# A helical minibinder against a DUF3305 protein

The target is a DUF3305 domain-containing protein from Hyphomicrobiales: MSMDAPTFRVGVVVERRPSKSPWVDHAWRIVAIIPEAIGTEPGHVLGHDGEAVLLYAGARSVEFHRVETGNYRDNLTSGSPGLWVTLALTDEEPGIRLISVTADPAEGESLTEIGDLMVEIAPMPPEIAERLAAFVETHHVERVFTKRKRQ

The starting design is a 91-residue minibinder: QRRSRSSGREDFREARRALRKLMRKFVKFIRDNPDGDIDEVIYQLARAYFFLNNGDADDPDEVERLLREAEKLLEEARRRARRKRRRRRRR

Predicted complex (target, then binder):
């Protein structure tokens, strides 16, 4: 049942500004993570702030995987817990498409190597941090790391 | 880091708590009213979120203003949603 899965849906709000570079039409940044899916269509304009445009980028599921609890703990204890938000840069309006959101730093960093993708680290909202910490507490199993000694 | 003395730190802590509570109310609203008109609420919440999370928190008055606007707009959206439900129940 998808409603009971260890996932957490988020909506992403971005800011679009004119780029100073002649090679890129827009400069983008993440301005908010909403800890719920919104029915608004991706690309919908939410408002303007001077020459900046606030847009709803869409919603994605943040999946919590039991095998990655070590990575989640590393994130939560890093001093700067974050979410890796991946956007594809496109030629069609509004100029980006939301691809993924992950709390796994290893997954997020691997995506920075892909061209045409923009990966931004957004501060982890407290609501998501609480859910991730509870997930780690429930599913993290301490293992005794005993290597067999060879003689 | 630019901030007022101890009172300024308490203002930011209260602002973060207020934003969190308002975000929870907003989440409940959108879950209960998927057709609701929420653009201005999201806009104000997004600006408050941005100020608090990007370390430009030397302006607690601006954060407080954004939160008051978002709460007002959410209440207006809630009233509109209640009227809409009454119309649907009538035939």
């Amino acid at each position: 049942m998808s409603m009971d899965a260890p996932t957490f849906r988020v909506g992403v709000v971005v800011e679009r500004r004119p780029s100073k570079s002649p090679w890129v039409d827009h400069a983008w940044r993440i301005v908010a993570i909403i800890p719920e899916a919104i029915g608004t269509e991706p690309g919908h304009v939410l408002g303007h702030d001077g020459e900046a445009v606030l847009l709803y980028a869409g919603a994605r599921s943040v999946e919590f995987h039991r095998v990655e609890t070590g990575n989640y703990r590393d994130n939560l204890t890093s001093g700067s817990p974050g979410l890796w938000v991946t956007l594809a840069l496109t030629d069609e309006e509004p100029g980006i498409r939301l691809i993924s959101v992950t709390a796994d730093p290893a997954e997020g960093e691997s995506l920075t190597e892909i061209g045409d993708l923009m990966v931004e680290i957004a501060p982890m909202p407290p609501e998501i941090a609480e859910r991730l910490a509870a997930f780690v507490e429930t599913h993290h199993v301490e293992r005794v790391f005993t290597k067999r000694k060879r003689q | 880091q630019r901030r007022s003395r101890s009172s300024g730190r308490e203002d930011f802590r209260e602002a973060r708590r207020a934003l969190r509570k308002l975000m929870r109310k907003f989440v409940k609203f959108i879950r209960d009213n998927p057709d609701g008109d929420i653009d201005e609420v999201i806009y104000q919440l997004a600006r408050a979120y941005f100020f608090l999370n990007n370390g430009d928190a030397d302006d607690p008055d601006e954060v407080e203003r954004l939160l008051r606007e978002a709460e007002k707009l959410l209440e207006e959206a809630r009233r509109r949603a209640r009227r809409k439900r009454r119309r649907r129940r009538r035939r």

The site lies largely on the target's strands, including Val13, Arg29 to Ile34, Leu46 to Asp49 and Leu54. Around them are loop residues such as Pro35, Glu36, Ile38 and His44, and a helix bearing Pro126. The binder meets this surface mainly with its first two helices. Every structure and outcome here comes from computational prediction, and none from a laboratory measurement.

## 1. What does V27A do to the interface?

Val27, in the binder's first helix, rests against target Pro35 and Glu36. With alanine there, predicted affinity falls. Ala27 reaches only Glu36, and binder Ala46 also loses touch with target Val13. Valine's two extra methyl groups probably supply the reach needed to cover the proline ring.

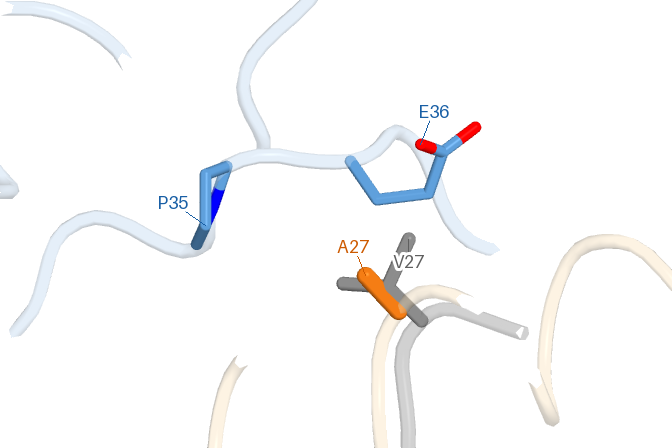
V27A beside target Pro35 and Glu36, with the old side chain gray, the new one orange and target residues blue. The close-ups each come from a single predicted structure, whose polar contacts are dashed; the text counts only contacts that most of the models share.

## 2. How do R31A and F50Q fare together?

Arg31, in the first helix, only grazes target Glu36, while Phe50, in the second, lies against target Arg29 and Val31. The pair is predicted to impair binding, and the mutant cannot be placed reliably on the target. Losing a broad aromatic face or a charge near Glu36 could each be responsible.

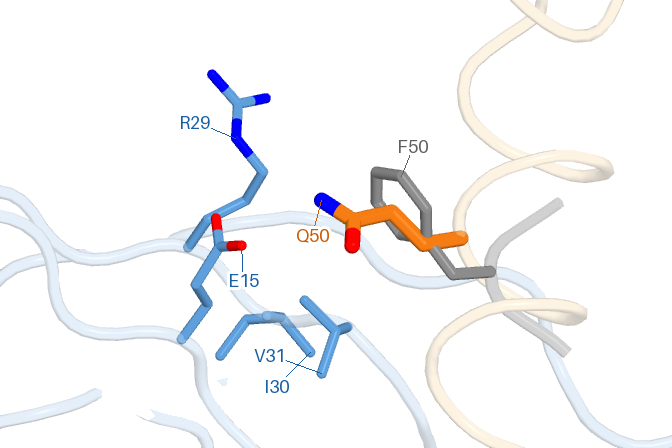
F50Q with target Glu15, Arg29, Ile30 and Val31.

## 3. What happens with M23V?

Met23, in the first helix, touches target Ile34 and Pro35. The edit is expected to reduce affinity, and no dependable bound structure emerges. Valine is also hydrophobic, but it is shorter and less suited to a helix, so it may not stand in for methionine's long, flexible chain.

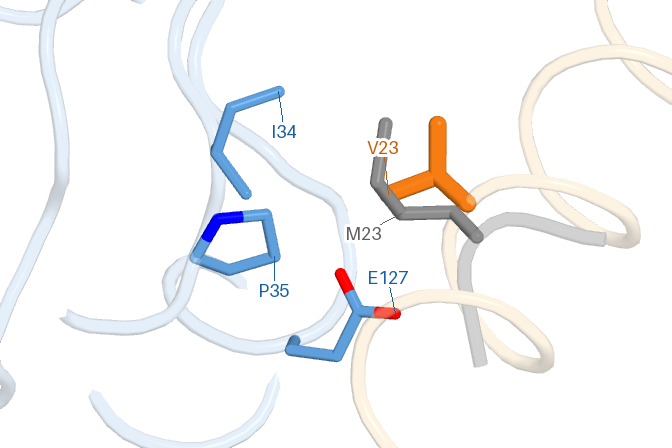
M23V near target Ile34, Pro35 and Glu127.

## 4. What follows from R24F and A46L?

Arg24, in the first helix, forms a salt bridge with target Glu130, and Ala46, in the second, sits against target Val13. Predicted affinity decreases sharply, leaving the binding mode uncertain. Phenylalanine cannot make the salt bridge, and leucine may crowd the strands where alanine fits, though the mutant does not separate these effects.

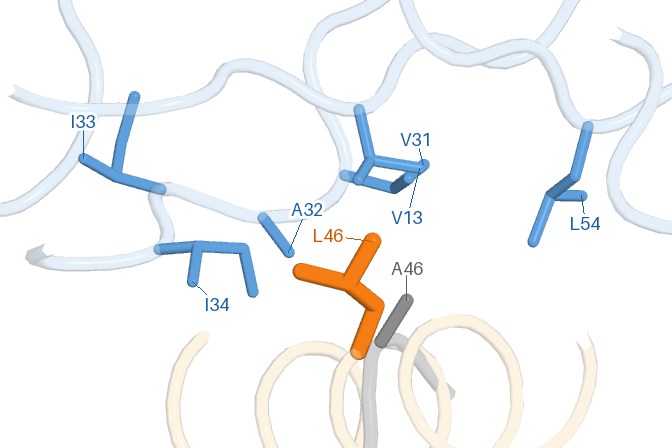
A46L, overlaid on the earlier design's pose, among target Val13, Val31 to Ile34 and Leu54.

## 5. How does the binder respond to I30M and R47E?

The binder's Ile30, in the first helix, contacts target Glu36 and Ile38. Arg47, in the second, pairs with target Asp49. These edits are predicted to impair binding severely, and no trustworthy pose is found. Placing a glutamate opposite an aspartate suggests charge repulsion, although the methionine may contribute too.

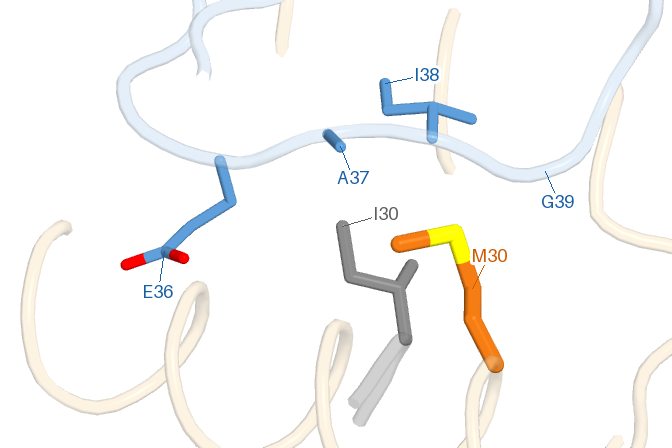
I30M beside target Glu36, Ala37, Ile38 and Gly39.

## 6. What comes of D39G with E71R?

Asp39, early in the second helix, hydrogen-bonds to target His44 and touches Leu46. Glu71, in the third helix, has no lasting target contact. Predicted affinity falls steeply, and the complex is poorly defined. Glycine removes the hydrogen-bonding side chain and can loosen a helix, making it the likelier cause, but the charge reversal is not tested alone.

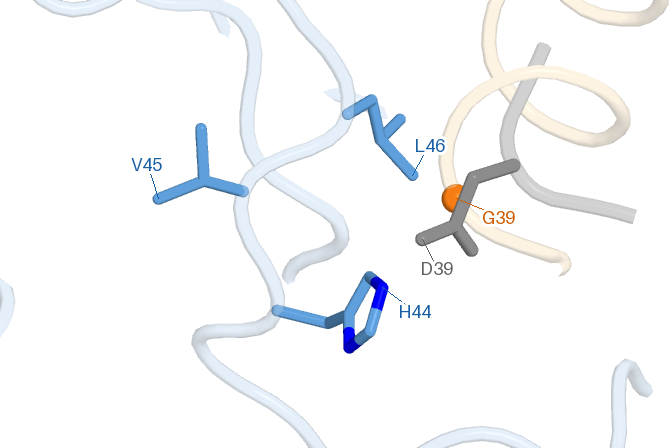
D39G facing target His44, Val45 and Leu46.

## 7. What is the effect of F50Y and P60I?

Phe50 covers target Arg29 and Val31, whereas Pro60, in the third helix, makes no consistent contact. The pair is expected to enhance affinity, and this mutant becomes the running best. Tyr50 keeps both contacts and adds a hydrogen bond to Arg29, while binder Phe26 loses contact with target Ile34. The new hydroxyl is a plausible explanation. Ile60 stays off the interface but could still influence the fold.

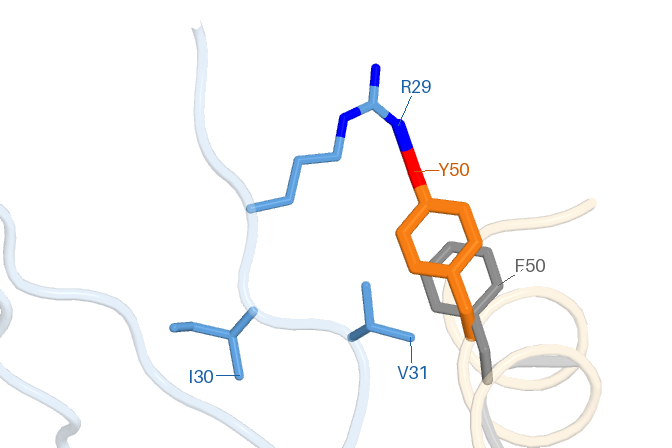
F50Y against target Arg29, Ile30 and Val31.

## 8. What does M23V do in this new background?

Met23 still lies against target Ile34 and Pro35. Predicted affinity decreases greatly from the running best, with no reliable placement of the binder. This edit has now been made alone in two backgrounds, which suggests that the patch needs more than a short, branched hydrophobic group.

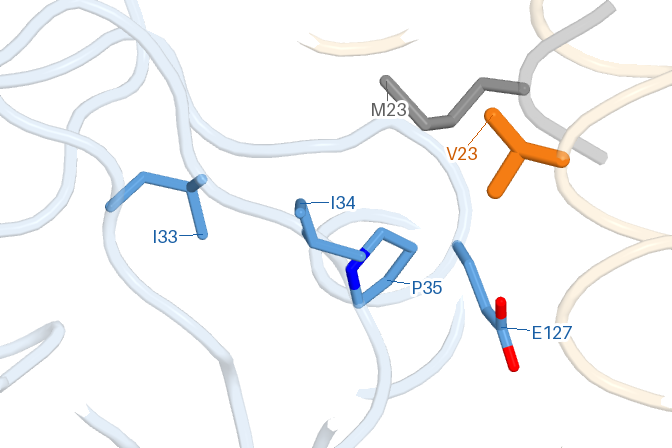
M23V with target Ile33, Ile34, Pro35 and Glu127.

## 9. Where do R31Y and R47Q lead?

In the running best, binder Arg31 forms a salt bridge with target Glu36, and Arg47 forms one with Asp49 while touching Leu54. The mutant is expected to reduce affinity substantially, and its pose is unresolved. Both replacements are neutral, so losing charge pairing with the acidic target residues is a likely reason. Each arginine's share is unknown.

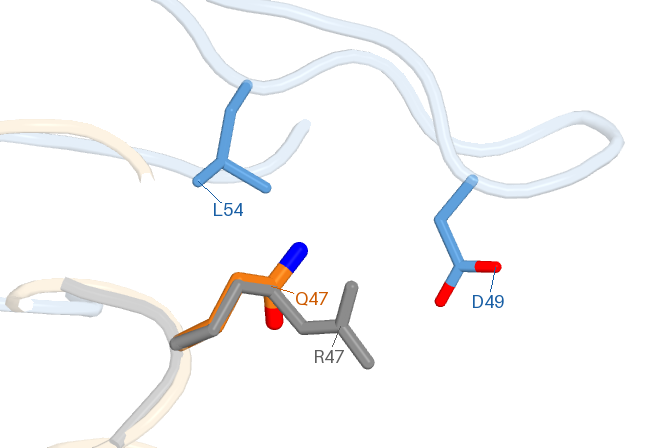
R47Q, superimposed on the earlier design's pose, beside target Asp49 and Leu54.

## 10. How do Y43F and E64R play out?

Tyr43, in the second helix, contacts target Gly47 and Leu54 and hydrogen-bonds to the backbone of His48. Glu64, in the third helix, has no regular target partner. Predicted affinity rises, and both edits join the running best.

Phe43 gives up the hydrogen bond but lies along target Leu46, Gly47, His48 and Leu54. Binder Asp39 gains packing against His44, and Tyr49 loses it against target Pro123. A plain ring may settle better on this strand, although Arg64, still off the interface, could help indirectly.

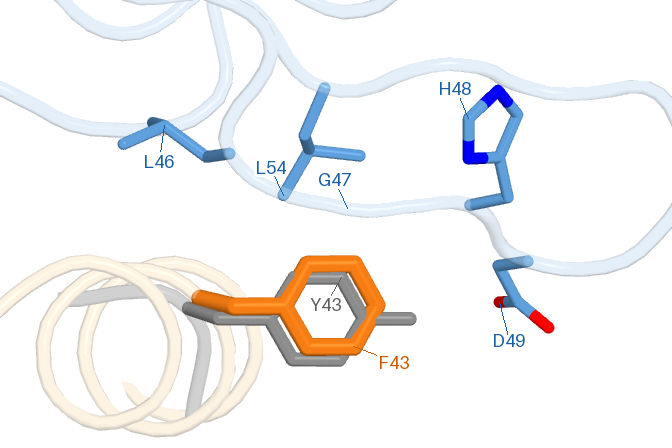
Y43F over target Leu46, Gly47, His48, Asp49 and Leu54.

## 11. What about D39G paired with Y50H?

Asp39 hydrogen-bonds to target His44 and also touches Leu46. Tyr50 hydrogen-bonds to target Arg29 and covers Val31. The combination is predicted to impair binding heavily, and no convincing complex forms in the model. Glycine cannot replace aspartate's contacts, and histidine offers a smaller, more polar ring, so two separate anchors may be weakened at once.

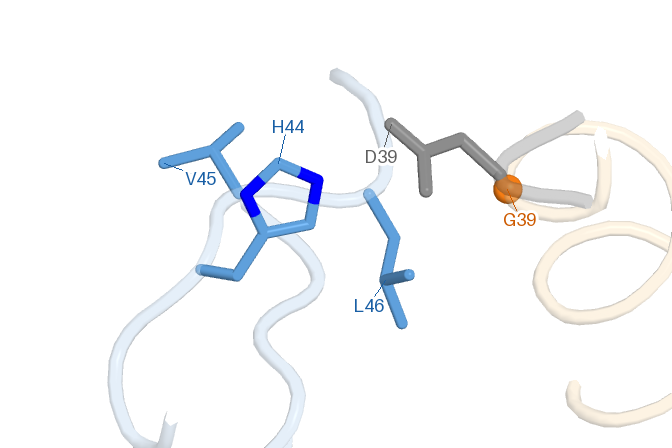
D39G, laid onto the earlier design's pose, near target His44, Val45 and Leu46.

## 12. What do the charge-preserving edits R20K and D39E do?

Arg20, in the first helix, leans on target Pro126, while Asp39 engages His44 and Leu46. Predicted affinity decreases. Lys20 keeps the proline contact and adds a salt bridge with target Glu130, and Glu39 retains the His44 hydrogen bond but leaves Leu46. The longer acid may fit less well, but the contacts do not clearly explain the result.

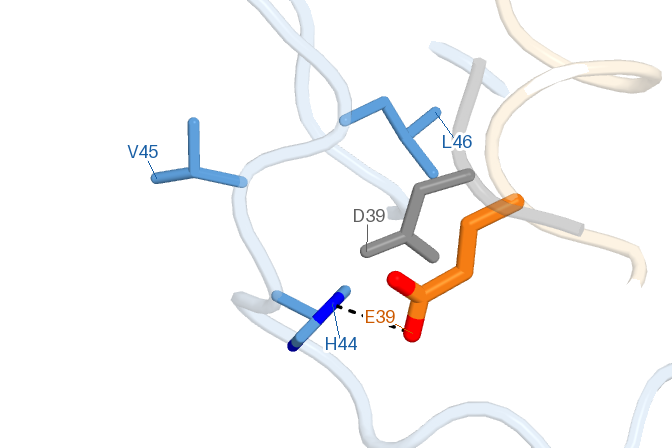
D39E alongside target His44, Val45 and Leu46.

## 13. What results from M23W and A46M?

Met23 meets target Ile34 and Pro35, and Ala46 meets target Val13. Predicted affinity falls a long way, and the binder's position becomes doubtful. Both replacements add bulk and may hold the helices away from the target. Both mutants that enlarge Ala46 fare poorly, though each carries a second edit.

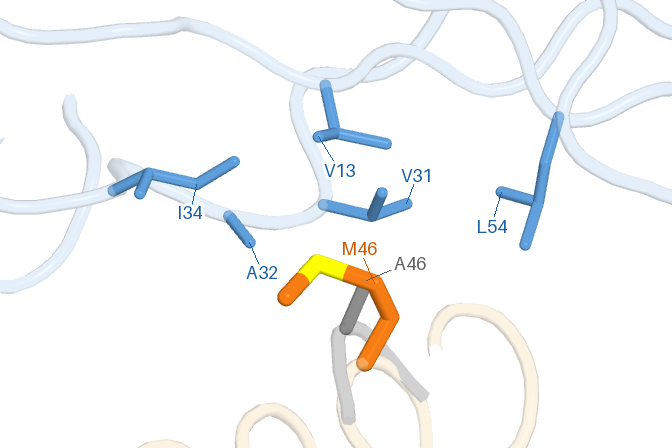
A46M amid target Val13, Val31, Ala32, Ile34 and Leu54.

## 14. What difference does I42L make?

Ile42, in the second helix, touches target Ile38 and Leu46. This edit is predicted to improve binding and is carried into the running best. Leu42 keeps both partners and also reaches target Val13 and Ile34, although binder Asp39 loses contact with Leu46. Leucine is the same size as isoleucine but branches farther from the backbone, which probably lets it fill this hydrophobic patch more completely.

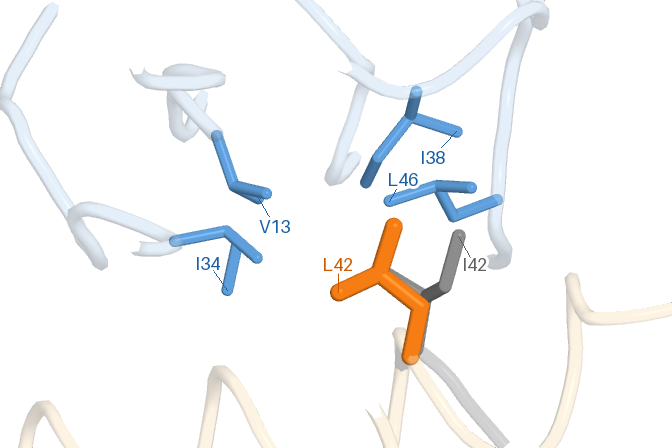
I42L among target Val13, Ile34, Ile38 and Leu46.

## 15. How does R16W with D39S turn out?

Arg16, in the first helix, has no stable target contact, and Asp39 is hydrogen-bonded to target His44. The pair is expected to reduce affinity markedly. Trp16 reaches target Pro126, while Ser39 keeps the hydrogen bond but shifts its packing from His44 to Leu46. Binder Arg20 gains target Glu127, and Arg31 loses its packing against Glu36. These contacts hardly account for so large a change, though removing aspartate's charge may matter.

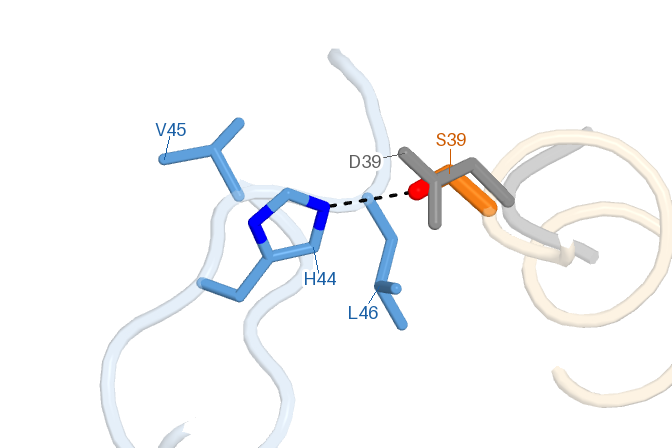
D39S next to target His44, Val45 and Leu46.

## Which design is best overall?

It is the mutant from the fourteenth step, carrying I42L, Y43F, F50Y, P60I and E64R: QRRSRSSGREDFREARRALRKLMRKFVKFIRDNPDGDIDEVLFQLARAYYFLNNGDADDIDEVRRLLREAEKLLEEARRRARRKRRRRRRR

Its predicted affinity is far higher than the starting design's, and its interface is modelled with confidence.

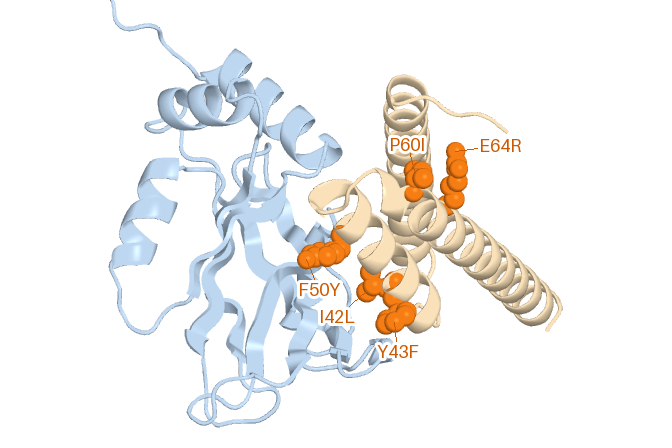
The final complex, with the target pale blue, the binder pale orange and side chains that differ from the start as orange spheres.

## What does this target want from a binder?

The predictions favor a closely fitted hydrophobic center. The clearest evidence, from single edits, supports leucine at binder position 42 against target Val13, Ile34, Ile38 and Leu46, methionine at 23 against Ile34 and Pro35, and valine at 27 against Pro35 and Glu36.

Paired edits point less firmly to a small residue at 46 facing target Val13, phenylalanine at 43 along Leu46 to His48, and tyrosine at 50, whose ring and hydroxyl both engage Arg29. Around this center, they favor arginines at 31 and 47 opposite target Glu36 and Asp49, and aspartate at 39 beside His44.

The predictions argue against shortening Met23 or Val27, adding bulk at 46, neutralizing or reversing those charges, and putting glutamine or histidine at 50. An added salt bridge or a preserved hydrogen bond does not by itself ensure higher predicted affinity, so each side chain's shape deserves as much attention as its polar partners.